User: What surface does this minibinder cover on its target, a DUF1641 domain-containing protein from Paenibacillus?

Target sequence: MANKITLETIEQYQHQVERKLVTIKDVFDKEYEVEIDNVFVTSKIEKIHKEILEIIAEIHQQTDISEKEAMQILKLLPLLTIREFTDVPIPEKLSFIELVGIVIKLSDGGILEAVHKELPKKELRKIENNKDVNQQVMNAAGQLALVLTNK

Starting binder, 90 residues: SDDDEGEVYLEGAELFTDKSVVLAALLIAYEEPLMFNDEEGLKSAQRKAINVVKKYLKDKKRAKKIVEKIRKAKNFEELIEALEESVEEL

Predicted starting complex, target first:
């Protein structure tokens, strides 16, 4: 028998979702346990999208970002996804440069790719399935391309 | 430009060189592999990259060649290599 939606039902969705425990290896074959959300809730997906756009705007205002640093923007979406949906300790409210530092460290250790491979693909697709955000991300990529090829 | 819901709009595209256009397509395609390493993600990346190249590349003969390279890619590595080579040629 189906239940009725109540205010109590609606409020329960702000609780922490169930997580799965996975084991990953770093580049030295040392093992780590990581907890990963089984479901990517919409409010966290929207938080990630908003933060990506804020970081891109920050980059457009900066005058001394190198091409190498700017290319790390390509890894920001996986980084923020790992921050929101796993227990990997990535701080909130970091500047672009601070995030680049973390991306480099996690990539050098092999952690970024190893954790990302364990993320549920069905839930990852929820992050991509927003036409308005996809359009904004593409426009930001175009602006970055213009900056990187500036004559 | 139009407000087509399915079409990519690149702000300031009149200022882009053909190299800028292909690099934008590369960045757009590269975003997809980091999130979705599967067949649907590849097709989505290909479609977005093709849309950008077709809409904004001025050299239409080169655009046709680049689009053919994008369509022939069977995985993300081939797609990224095709776009990187195309940027380097410009």
């Amino acid at each position: 028998m189906a239940n009725k939606i109540t205010l109590e039902t609606i409020e329960q969705y702000q609780h922490q979702v169930e997580r799965k425990l996975v084991t990953i290896k770093d580049v030295f074959d040392k093992e780590y346990e990581v907890e990963i959300d089984n479901v990517f809730v919409t409010s966290k997906i929207e938080k990630i999208h908003k933060e990506i756009l804020e970081i891109i705007a920050e980059i457009h205002q900066q005058t001394d970002i190198s091409e190498k640093e700017a290319m790390q923007i390509l890894k920001l979406l996986p980084l923020l996804t790992i921050r929101e949906f796993t227990d990997v300790p990535i701080p909130e409210k970091l500047s672009f440069i601070e995030l680049v530092g973390i991306v480099i460290k996690l990539s050098d250790g092999g952690i970024l790719e190893a954790v990302h491979k364990e993320l549920p693909k069905k839930e990852l697709r929820k992050i991509e399935n927003n036409k308005d955000v996809n359009q904004q991300v593409m426009n930001a990529a175009g602006q970055l391309a213009l900056v990187l090829t500036n004559k | 430009s139009d407000d087509d819901e399915g079409e990519v709009y690149l702000e300031g595209a009149e200022l882009f060189t053909d190299k800028s256009v292909v690099l934008a397509a590369l960045l757009i395609a590269y975003e997809e592999p980091l999130m979705f390493n599967d067949e649907e993600g590849l097709k989505s990346a290909q479609r977005k990259a093709i849309n950008v190249v077709k809409k904004y590349l001025k050299d239409k003969k080169r655009a046709k060649k680049i689009v053919e390279k994008i369509r022939k890619a069977k995985n993300f590595e081939e797609l990224i290599e095709a776009l990187e080579e195309s940027v380097e040629e410009l």

Model: It covers a helical, largely nonpolar surface. The binder's first helix lies against target residues M71 to P78 and M138 to T149. The loop before that helix runs past the target's Q135, N139 and Q143, and the loop after it meets a charged patch around R125 and E128. All structures and outcomes here are computed, not measured. Each step changes the baseline, meaning the best design so far, and is compared with it.

User: What does E32R/D38N do to the binder?

Model: It ranks about the same, so the baseline stays. In the first helix, R32 replaces a like-charge encounter with the target's E128 by a salt bridge. In the following loop, N38 gives up the aspartate's bridge to the target's R125. The gain and loss may cancel.

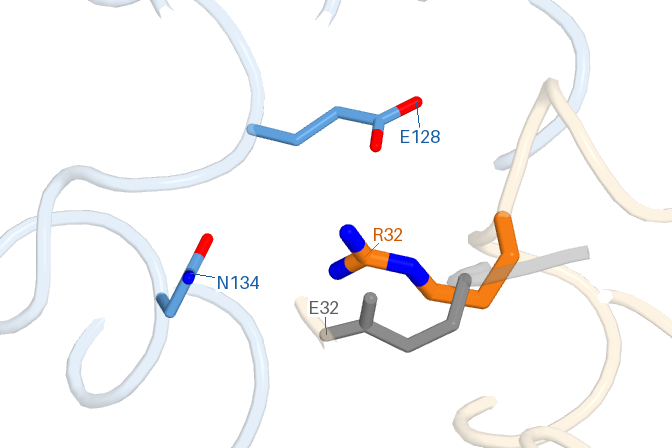
E32R beside target E128 and N134, with the old side chain gray, the new one orange and target residues blue. Here and below, any dashes link polar atoms that lie close in one sampled model; a bond that most other predictions lack is treated as absent in the text.

User: And F36Y, in that loop?

Model: The ranking is essentially unchanged, and the change is dropped. Phenylalanine rests against the target's L124, R125 and E128. Tyrosine adds a hydrogen bond to E128 but leaves L124, plausibly an even trade of nonpolar contact for polar.

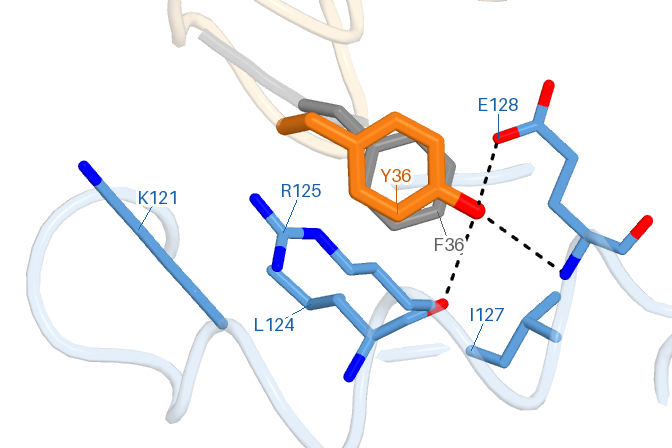
F36Y among target K121, L124, R125, I127 and E128.

User: How does V21A/I28F fare?

Model: It ranks better and becomes the baseline. Both positions are in the first helix, where 21 has no lasting target contact before or after. F28 keeps isoleucine's contact with the target's M138 and also reaches A141. Elsewhere, binder L10, E31 and M35 gain contacts with target M138, L74 and H116 respectively, while binder E11 loses a hydrogen bond to N139. The larger ring may cover this nonpolar patch more fully, but neither change is tested alone.

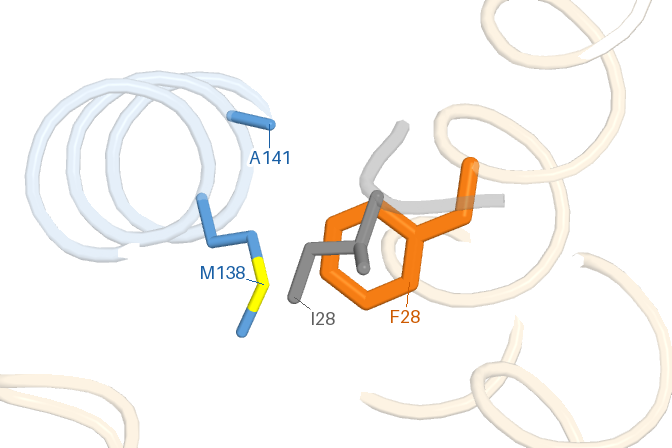
I28F next to target M138 and A141.

User: What about F36Y on this baseline?

Model: The modelled interaction gets weaker, so F36 stays. Tyrosine again hydrogen-bonds to the target's E128, but now loses the ring's close fit against L124, R125 and E128. Binder L27 and M35 also part from target L144 and H116, although binder L26 gains M71. The same change can evidently play out differently in different surroundings.

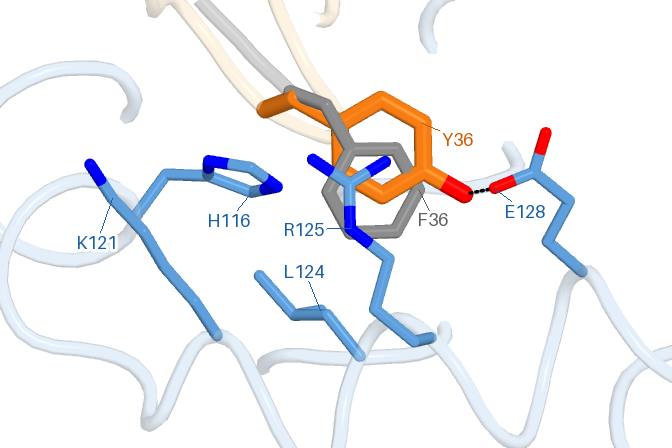
F36Y with target H116, K121, L124, R125 and E128.

User: What happens with F36K/D38Y?

Model: That step ranks far worse and is discarded. It removes both the loop's phenylalanine and D38's salt bridge, which in this baseline goes to the target's K121. The binder cannot be placed reliably, so the new contacts are unknown. Lysine near the target's R125 may be unfavorable, but the two changes cannot be separated.

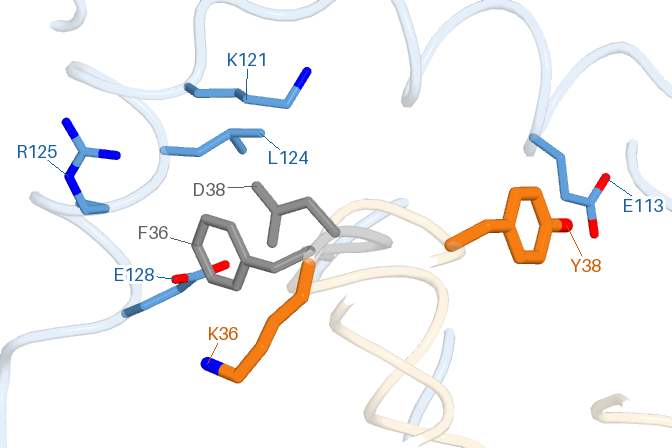
F36K/D38Y near target E113, K121, L124, R125 and E128.

User: And F36L?

Model: It ranks worse, leaving the baseline as it is. Leucine touches the target's E128 but no longer L124 or R125. Binder M35 loses target H116, while binder L26 picks up M71. Being hydrophobic seems insufficient here, perhaps because leucine lacks the ring's breadth.

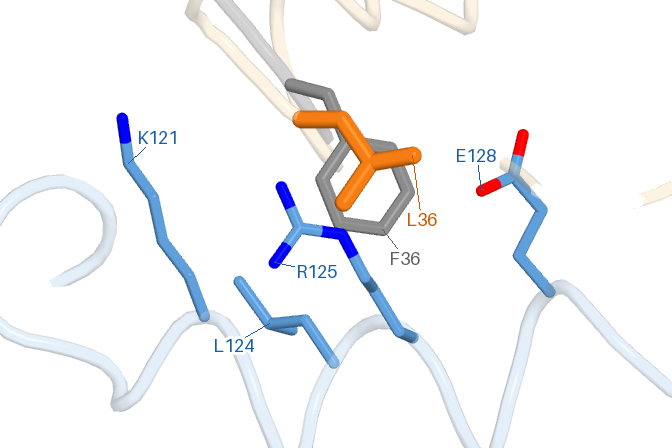
F36L beside target K121, L124, R125 and E128.

User: What comes of G12M/L34W?

Model: The modelled interaction gets far weaker, and neither change is kept. G12, in the loop before the first helix, only grazes the target's Q143 and L146. L34, in the helix, sits against target K75 and P78, with a backbone hydrogen bond to H116. Both replacements add bulk and either might crowd the interface, but there is no dependable predicted arrangement to check.

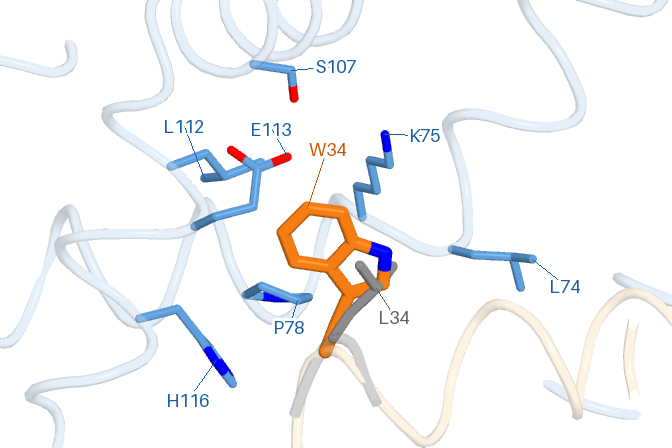
L34W amid target L74, K75, P78, S107, L112, E113 and H116.

User: How about E32Y?

Model: This ranks better and is carried forward. The binder's glutamate sits near the target's E128, negative against negative. Tyrosine instead lies against E128 and hydrogen-bonds to it, probably turning repulsion into attraction. Binder K48 also gains a hydrogen bond to target N134, and binder V8 contacts M138.

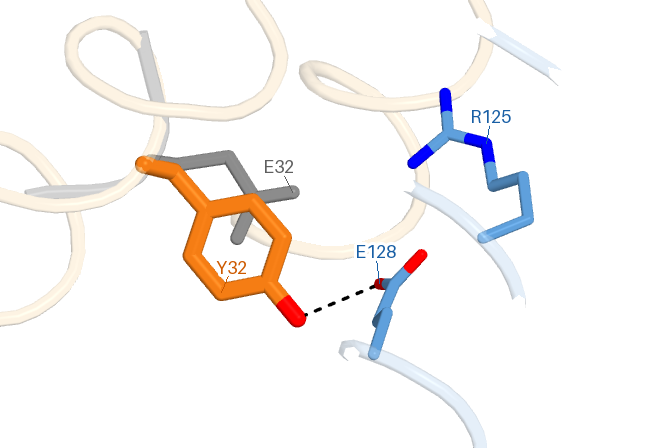
E32Y with target R125 and E128.

User: What does Y30K do?

Model: It weakens the modelled interaction, so Y30 remains. In the first helix, the tyrosine covers the target's M71 and L74, whereas lysine finds no stable partner. Binder L27 and F28 also lose target A141, and binder L34 loses K75, despite some new contacts nearby. A charged side chain probably suits this greasy patch poorly.

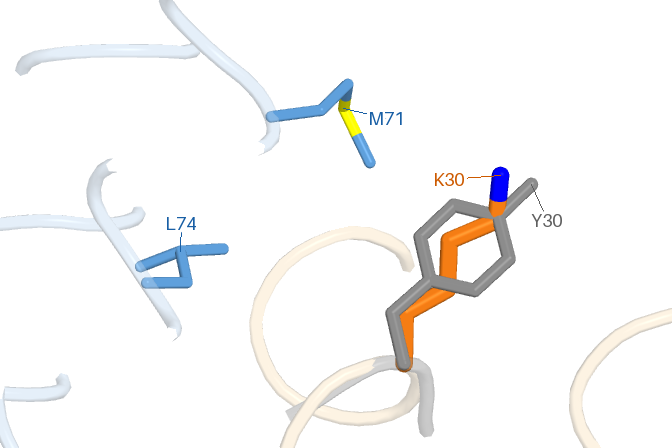
Y30K beside target M71 and L74.

User: And its neighbor, E31F?

Model: The modelled interaction gets stronger, making this the baseline. Glutamate at this point contacts only the target's V137, while phenylalanine reaches L74 and L77 as well. These are all nonpolar, so a ring likely fits better than a charge. Binder L10, F16 and L34 gain contacts with target G142, A145 and L74 respectively, though binder L27 loses L74.

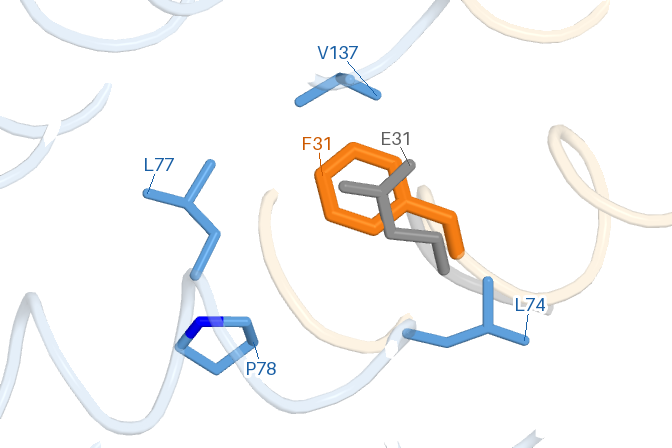
E31F among target L74, L77, P78 and V137.

User: Where does L34Y land?

Model: It ranks worse and is set aside. Leucine here touches the target's L74. Tyrosine keeps that contact and adds K75, plus a backbone hydrogen bond to H116. The contacts do not explain the decline.

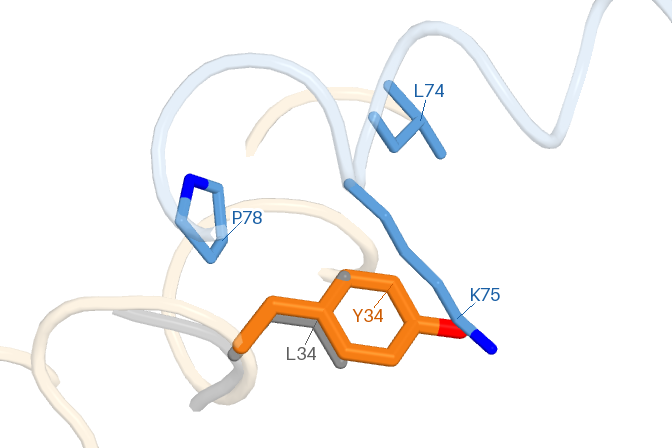
L34Y next to target L74, K75 and P78.

User: What about D38E/E40Q?

Model: The pair ranks far worse, and the baseline holds. D38 in the loop and E40 in the second helix both form salt bridges with the target's R125. One change lengthens an acid and the other removes a charge, after which the binder's placement is too uncertain to read. Disrupted pairing with R125 is a plausible cause, though neither change can be blamed alone.

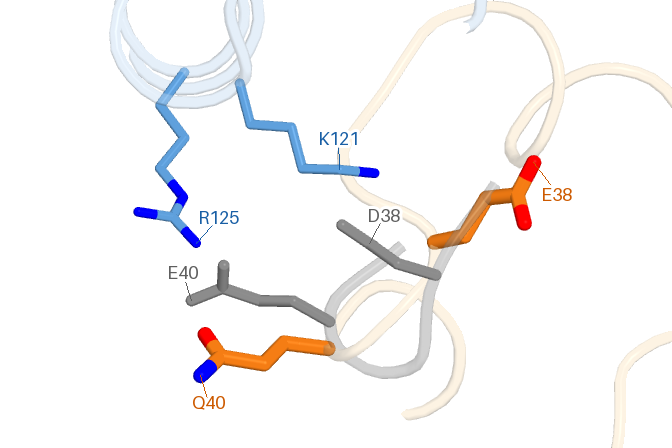
D38E/E40Q near target K121 and R125.

User: How does Y32W compare?

Model: The modelled interaction is weaker, so tyrosine stays. In this baseline Y32 only brushes the target's E128 and N134, while tryptophan presses against both and V137. Other contacts form nearby, but binder L10, E11 and L15 lose contacts with target G142, N139 and L146. Accommodating the bigger ring may come at that loop's expense.

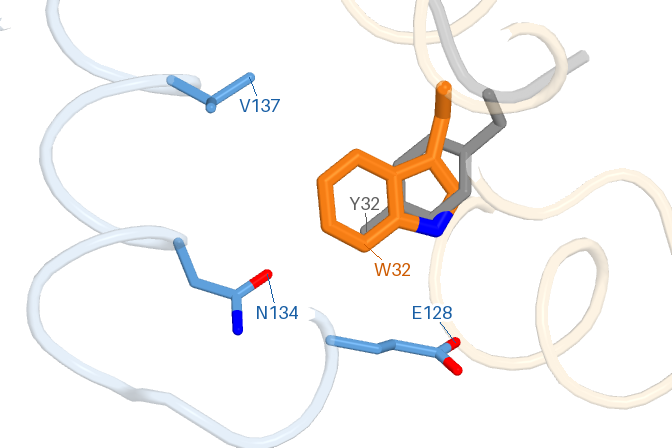
Y32W with target E128, N134 and V137.

User: And Y32K?

Model: It ranks far worse and is not kept. Lysine replaces tyrosine's light touch with a salt bridge to the target's E128, yet binder L10, F16 and F28 lose target G142, A145 and A141, while binder L27 regains L74. A shift in the binder's seating may outweigh the bridge, though the contacts hardly explain so large a drop.

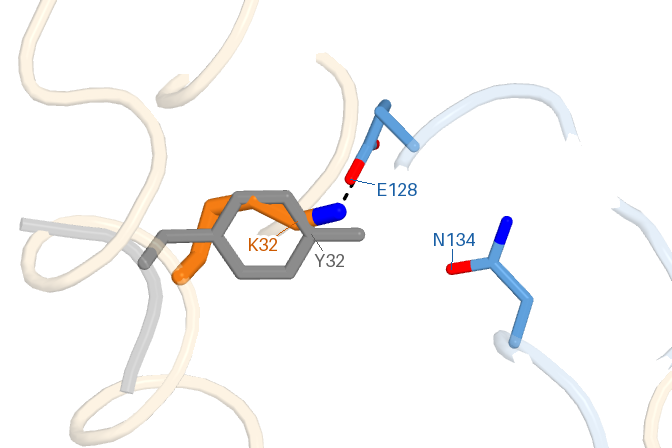
Y32K beside target E128 and N134.

User: What does G12N do?

Model: It ranks better and becomes the baseline. Where glycine just skims the target's Q143 and L146, asparagine hydrogen-bonds to Q143. Amides pair well with each other, which may more than repay the loss of binder E11's backbone bond to Q143 and of binder L10 and F16 contacts with target G142 and A145.

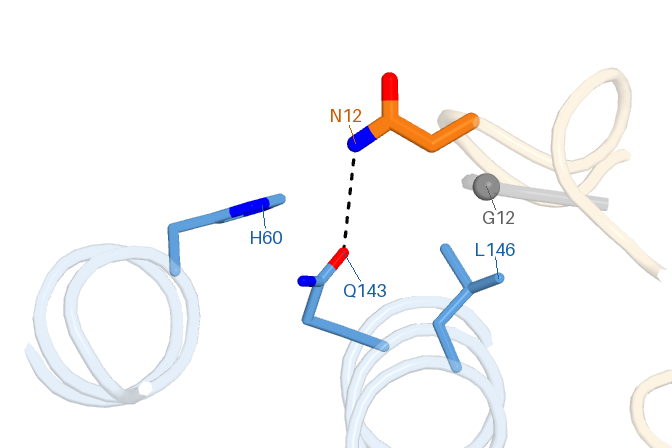
G12N near target H60, Q143 and L146.

User: Which design is best overall?

Model: The one carrying G12N/V21A/I28F/E31F/E32Y. It ranks far better than the start, and its interface is predicted with confidence.

Its sequence: SDDDEGEVYLENAELFTDKSAVLAALLFAYFYPLMFNDEEGLKSAQRKAINVVKKYLKDKKRAKKIVEKIRKAKNFEELIEALEESVEEL

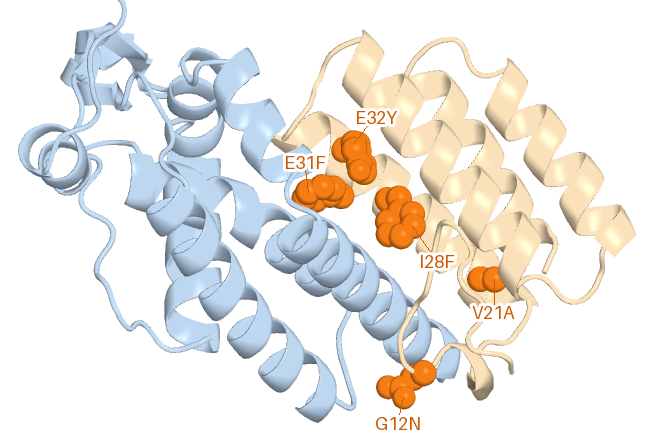
The whole final complex, with the target pale blue, the binder pale orange and side chains that differ from the start as orange spheres.

User: What does this target want from a binder?

Model: The predictions favor a nonpolar helical face, with binder L23, L27, F28, Y30, F31, L34 and M35 covering the target around L74, L77, V137, M138 and A145. Rings suit binder positions 30 and 31, and probably 28, whose change comes only together with V21A. Beside the target's E128 they favor neutral tyrosine at 32 and phenylalanine at 36. Around the edges they favor asparagine at 12 for the target's Q143, and keeping the acids D38 and E40 facing its R125.

They disfavor lysine at binder position 30 or 32, tryptophan at 32, tyrosine at 34 and leucine at 36, where tyrosine is at best neutral. The pairs F36K/D38Y, G12M/L34W and D38E/E40Q are also best avoided. In these predictions, an added salt bridge or a larger side chain is no guarantee of improvement, and needs judging by the fit of the whole interface.